Q: What is the target, and where does the antibody sit?

A: It is a SnoaL-like domain-containing protein from an Actinomycetes bacterium. The site spans strands, helices and neighbouring loops. Every structure here, and every gain, loss or unchanged result, is a computational estimate rather than a measurement.

Q: The target sequence is: MMAHMKPIETAKRYIELFNARKFTEMGELFAEDSLWESPSDTPATRGRDAIIDRYSAMAETITDMQMTDARFYELDNVVIVEMQTSNPDGPVGRVVDVFDIDNEGRISRMTGYAGPPRLS

The starting antibody Fv is: VH: EVQLVQSGAEVKKPGESLKISCKGSGYRFRHHLIGWVRQMPGKGLEWMGVIDLPFSQTRYSPSFQGQVTISADKSISTAYLQWSSLKASDTAMYYCARAQLTNLYEPDPYYLDVWGKGTTVTVSS VL: QSVLTQPPSASGTPGQRVTISCSGSSSNIGGSYVYWYQQLPGTAPKLFIYRNSRRPSGVPDRFSGSKSGTSASLAISGLRSEDEADYYCAANDVSLRVFVFGTGTKVTVL

How are residues labelled?

A: Antibody residues carry HC or LC for heavy or light chain, and all others are the target's. Numbering runs sequentially along each chain.

Q: What happens with HC R30Y, Q57S and Y105N?

A: Computed binding goes down. Originally, HC Arg30 pairs with Asp53, HC Gln57 touches Pro43, and HC Tyr105 lies against Trp36 and Val95 while hydrogen-bonding to Asp97. The mutant cannot be placed reliably, so its contacts are unknown. The start remains the reference, the design to beat.

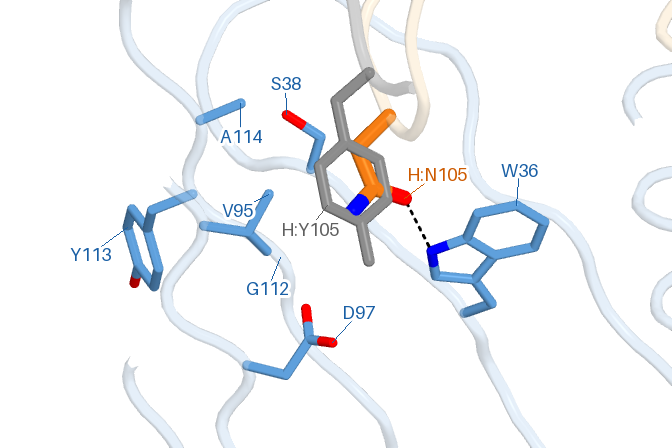
HC Y105N near Trp36, Val95 and Asp97, with the old side chain gray, the new orange and target residues blue. In every panel, a dashed line is a polar contact in that particular model; the discussion ignores those that don't recur across predictions.

Q: And HC P54Y?

A: It comes out far ahead in the prediction and becomes the reference. The CDR-H2 proline only grazes Ala57, whereas tyrosine rests against Asp53, Arg54 and Ala57, hydrogen-bonding to Asp53 and the Arg54 backbone. Its ring probably fills unused space beside this helix.

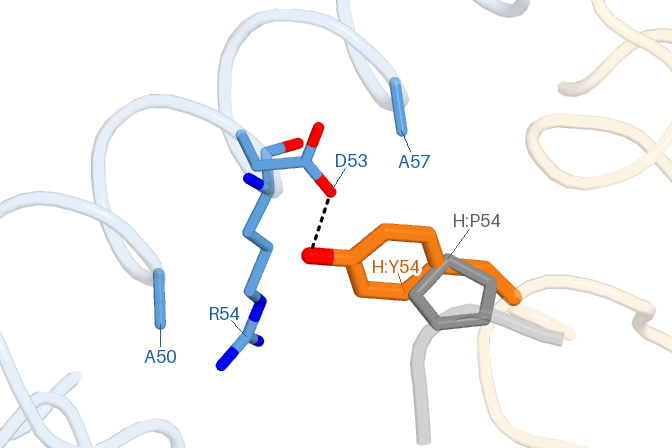
HC P54Y beside Asp53, Arg54 and Ala57.

Q: What about HC N103R, Y105K and P109F in CDR-H3?

A: The modelled interaction gets stronger, and all three carry forward. HC Lys105 trades the ring's hydrogen bonds and some packing for a salt bridge to Asp97. HC Arg103 keeps Val92 but loses a hydrogen bond to Thr85, and HC position 109 makes no lasting contact either way. No substitution can be credited separately.

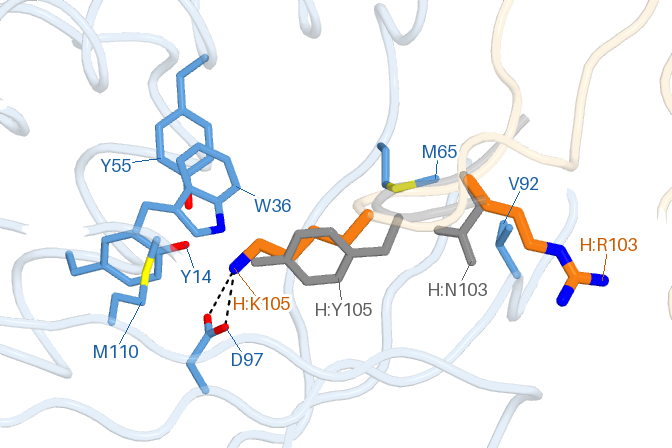
HC Y105K and N103R with Trp36, Val92 and Asp97.

Q: How do HC T102L and L104W fare?

A: Computed binding drops sharply. HC Leu102 gains Val92 as HC Arg103 loses it. The tryptophan keeps Phe18, Met58 and Thr85 and reaches further hydrophobic residues, including Met65 and Met67. Crowding is possible, but the contacts do not explain the drop.

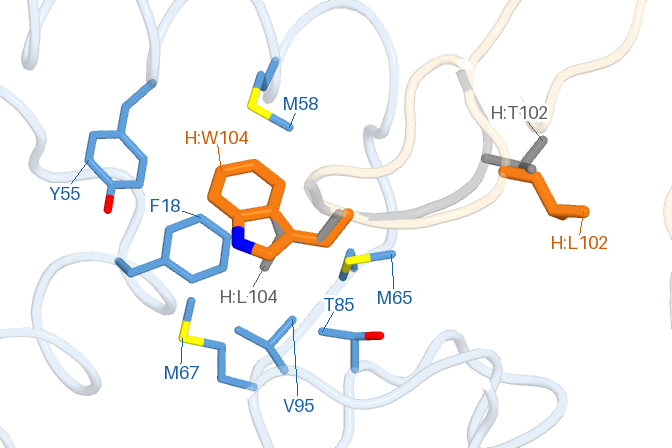
HC L104W and T102L with Phe18, Met58 and Met65.

Q: And HC H31F with L101W?

A: The prediction is about level, so the reference stays. HC Phe31 loses histidine's hydrogen bond to Glu60, while HC Trp101 touches Thr61 as well as Ile62. These effects may offset each other.

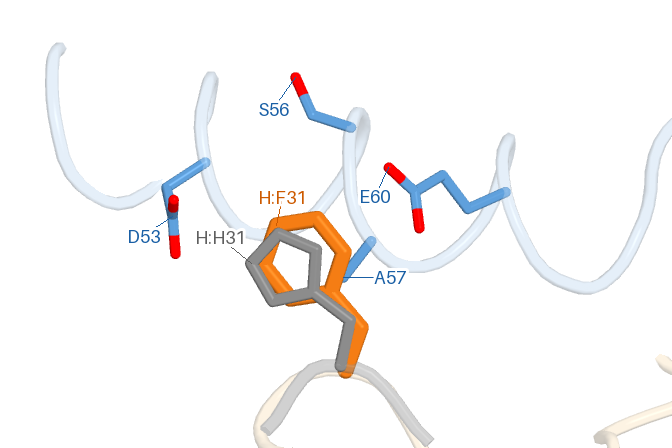
HC H31F near Ala57 and Glu60.

Q: What does HC F55R do?

A: It is predicted to weaken binding greatly. Arginine forms a salt bridge with Asp41 but abandons the ring's packing against Thr42, Pro43 and Arg54. HC His31 and HC Tyr54 also lose hydrogen bonds to the helix, and the new charge pair apparently cannot compensate.

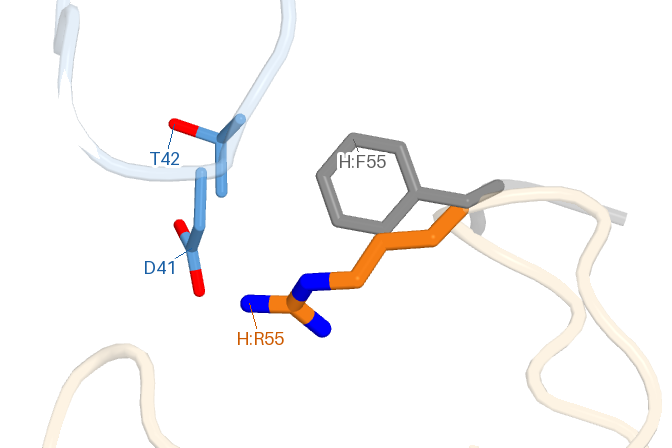
HC F55R near Asp41 and Thr42, with the old binder overlaid on the new pose.

Q: What about HC R28G with LC R51K?

A: This mutant falls far behind in the prediction. Glycine removes the salt bridge to Glu60. LC Lys51 keeps Asp64 but loses Asp89 and Asn87, plausibly because lysine cannot span partners as arginine's broad tip does. Either substitution could be responsible.

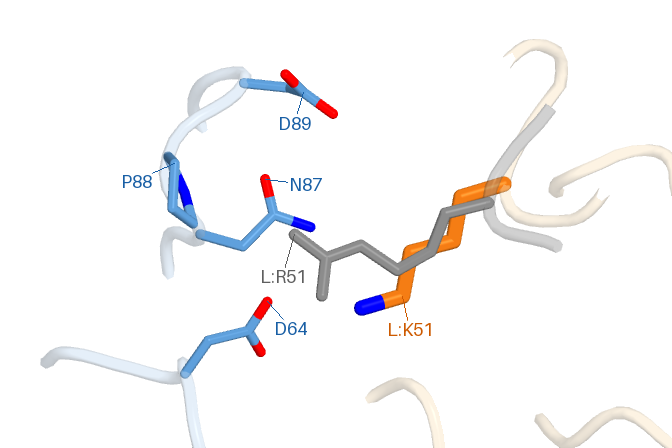
LC R51K with Asp64, Asn87 and Asp89.

Q: And HC R103G with K105Y?

A: The modelled interaction gets much weaker. Tyrosine replaces the Asp97 salt bridge with a hydrogen bond and adds packing from Gly112 to Ala114. Glycine gives up Val92 and may loosen the loop, though its effect is not isolated.

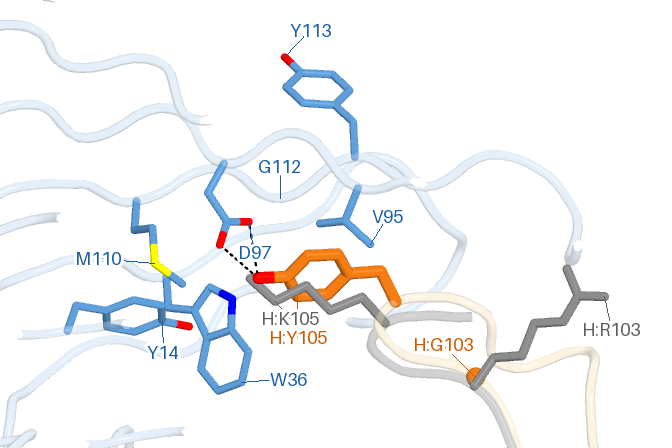
HC K105Y and R103G with Trp36, Asp97 and Gly112.

Q: How about HC F55Y, Q100M and P107Y?

A: Computed binding goes down. HC Tyr55 keeps the ring contacts and adds a hydrogen bond to Arg54, HC Met100 still touches Thr61, and HC Tyr107 meets Thr42 more fully than proline. These apparent gains leave the decline unexplained.

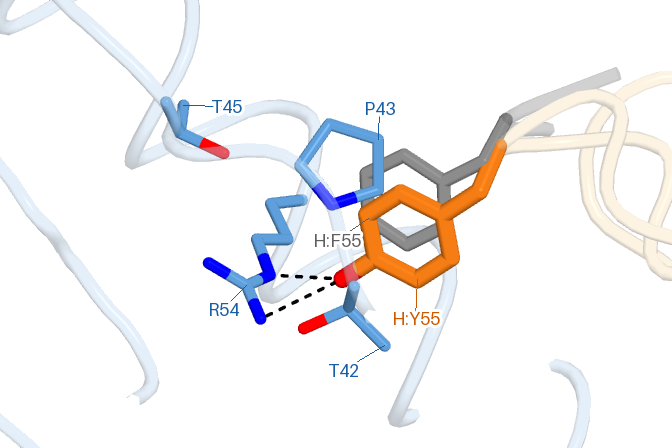
HC F55Y beside Thr42, Pro43 and Arg54.

Q: What follows from LC Y33R?

A: It is predicted to weaken binding. Arginine preserves tyrosine's hydrogen bond to Asn87, but LC Arg51 loses its own. The two arginines may compete for that partner.

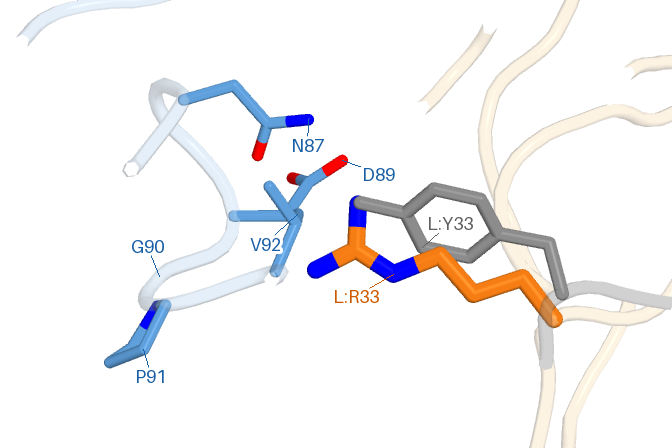
LC Y33R near Asn87 and Asp89.

Q: And LC R54K?

A: Computed binding hardly moves, and the reference stands. Lysine keeps both the packing and the salt bridge with Asp89, suggesting that either positive side chain serves here.

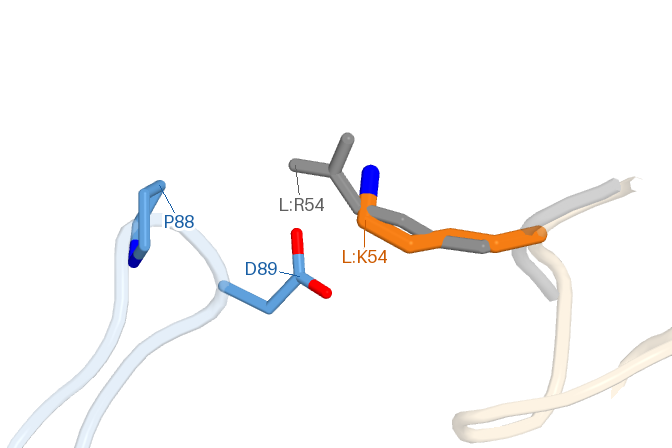
LC R54K beside Pro88 and Asp89.

Q: What about HC F55Y and L101D with LC R54Y?

A: The mutant comes out far behind in the prediction, and its pose shifts. HC Asp101 leaves hydrophobic Ile62 to pair with the target's Arg54, while LC Tyr54 exchanges the Asp89 salt bridge for contact with Asn87. HC Tyr55 gains hydrogen bonds, but CDR-H1 loses contacts with Glu60.

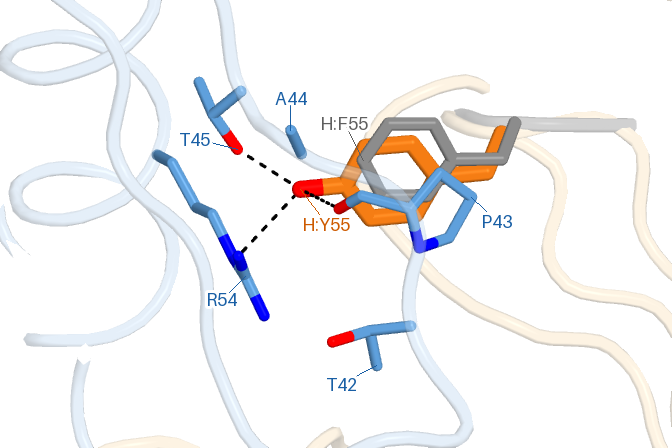
HC F55Y near Pro43, Thr45 and Arg54, with the old binder overlaid on the new pose.

Q: How does HC R28H compare?

A: The modelled interaction is about unchanged, so arginine stays. Histidine still lies against Glu60, and its hydrogen bond seems an adequate replacement for the salt bridge.

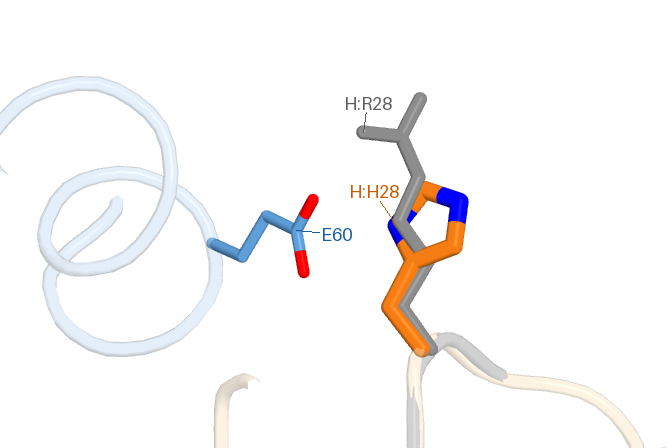
HC R28H beside Glu60.

Q: And HC H31F with F55Y?

A: The pair comes out behind in the prediction. HC Phe31 gains Ser56 but loses the hydrogen bond to Glu60, while HC Tyr55 adds one to Arg54. Elsewhere, LC Arg51 loses its bond to Asn87. Each mutant carrying HC Tyr55 trails, though always with other substitutions present.

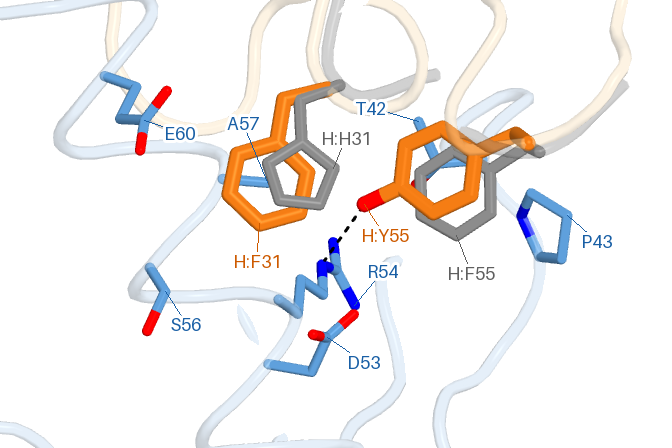
HC H31F and F55Y with Pro43, Arg54 and Glu60.

Q: What happens with HC F55R and K105Y together?

A: Computed binding goes up, making this the reference. HC Tyr105 gives up lysine's salt bridge but hydrogen-bonds to Asp97, adds a backbone hydrogen bond with Ser40, and extends its packing to Ser38 and Gly112 through Ala114. HC Arg55 pairs with Asp41 and this time retains Pro43, despite the target's positive Arg54 nearby. Since HC F55R alone falls far behind, the tyrosine makes the difference in this setting, perhaps by helping to seat the Ser40 loop.

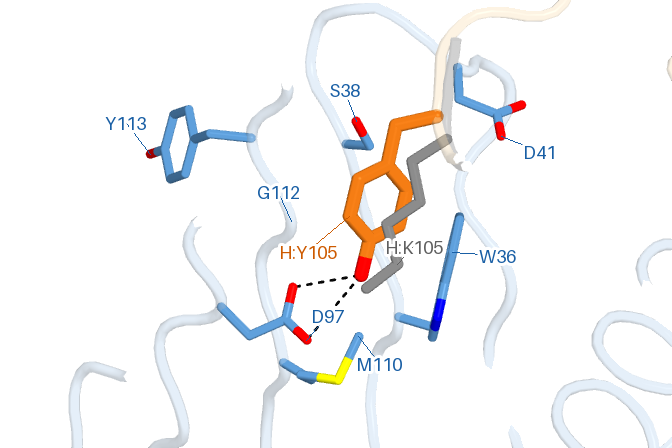
HC K105Y with Trp36, Ser38, Asp97 and Tyr113.

Q: And HC H32F?

A: Predicted binding holds roughly steady, and histidine stays. Phenylalanine keeps the packing against Glu60 and Thr61 without the hydrogen bond to the Glu60 backbone, so a ring may suffice.

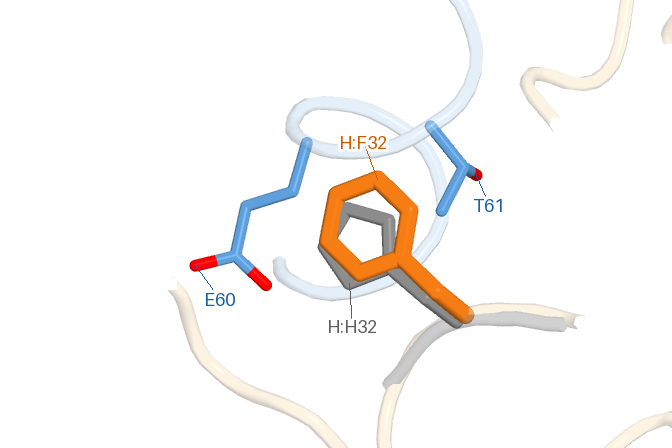
HC H32F beside Glu60 and Thr61.

Q: What do HC L104N and P107F do?

A: They are predicted to weaken binding substantially. HC Asn104 hydrogen-bonds to Thr85 and touches Met65 but loses Val95, while HC Phe107 meets Asp41 as proline does. Placing an amide among hydrophobic residues or losing proline's rigidity could be costly.

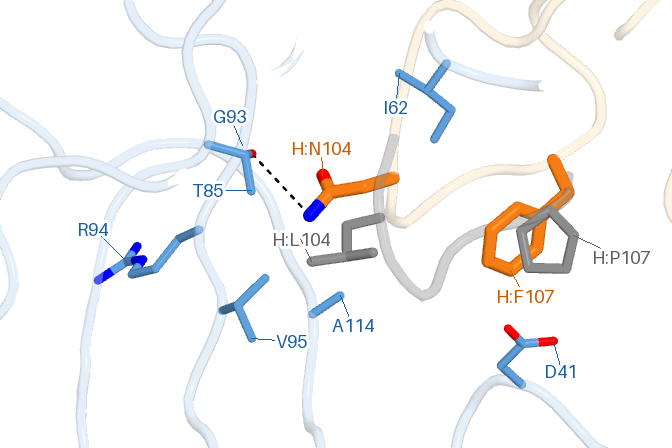
HC L104N and P107F with Asp41, Thr85 and Val95.

Q: Which design is best overall?

A: The one carrying HC P54Y, F55R, N103R and P109F, with HC Tyr105 restored. It comes out far ahead of the start in the prediction, with a confidently modelled interface.

Its sequence is: VH: EVQLVQSGAEVKKPGESLKISCKGSGYRFRHHLIGWVRQMPGKGLEWMGVIDLYRSQTRYSPSFQGQVTISADKSISTAYLQWSSLKASDTAMYYCARAQLTRLYEPDFYYLDVWGKGTTVTVSS VL: QSVLTQPPSASGTPGQRVTISCSGSSSNIGGSYVYWYQQLPGTAPKLFIYRNSRRPSGVPDRFSGSKSGTSASLAISGLRSEDEADYYCAANDVSLRVFVFGTGTKVTVL

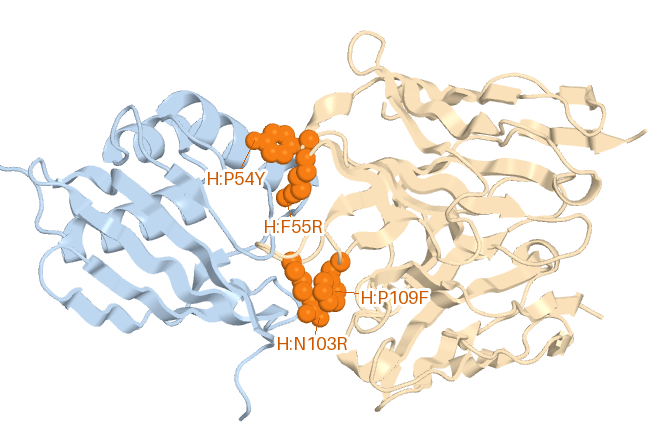
The whole final complex, with the target pale blue, the binder pale orange and side chains that differ from the start as orange spheres.

Q: What does this target want from a binder?

A: The predictions most clearly favor HC Tyr54 against the helix bearing Asp53 and Ala57. They also favor HC Tyr105 across the strands by Trp36 and Asp97, combined with HC Arg55 at Asp41. With lysine at HC 105, phenylalanine is preferred at HC 55. A moderate hydrophobic side chain appears to suit HC 104.

The acidic residues appear to want positive or hydrogen-bonding partners: LC Arg51 between Asp64 and Asp89, arginine or lysine at LC 54 for Asp89, and arginine or histidine at HC 28 for Glu60.

The predictions disfavor arginine at LC 33. With less certainty, because they occur only in combinations, they also disfavor glycine at HC 28 or 103, tyrosine at HC 55, aspartate at HC 101, and tryptophan or asparagine at HC 104. Added contacts alone do not ensure stronger computed binding.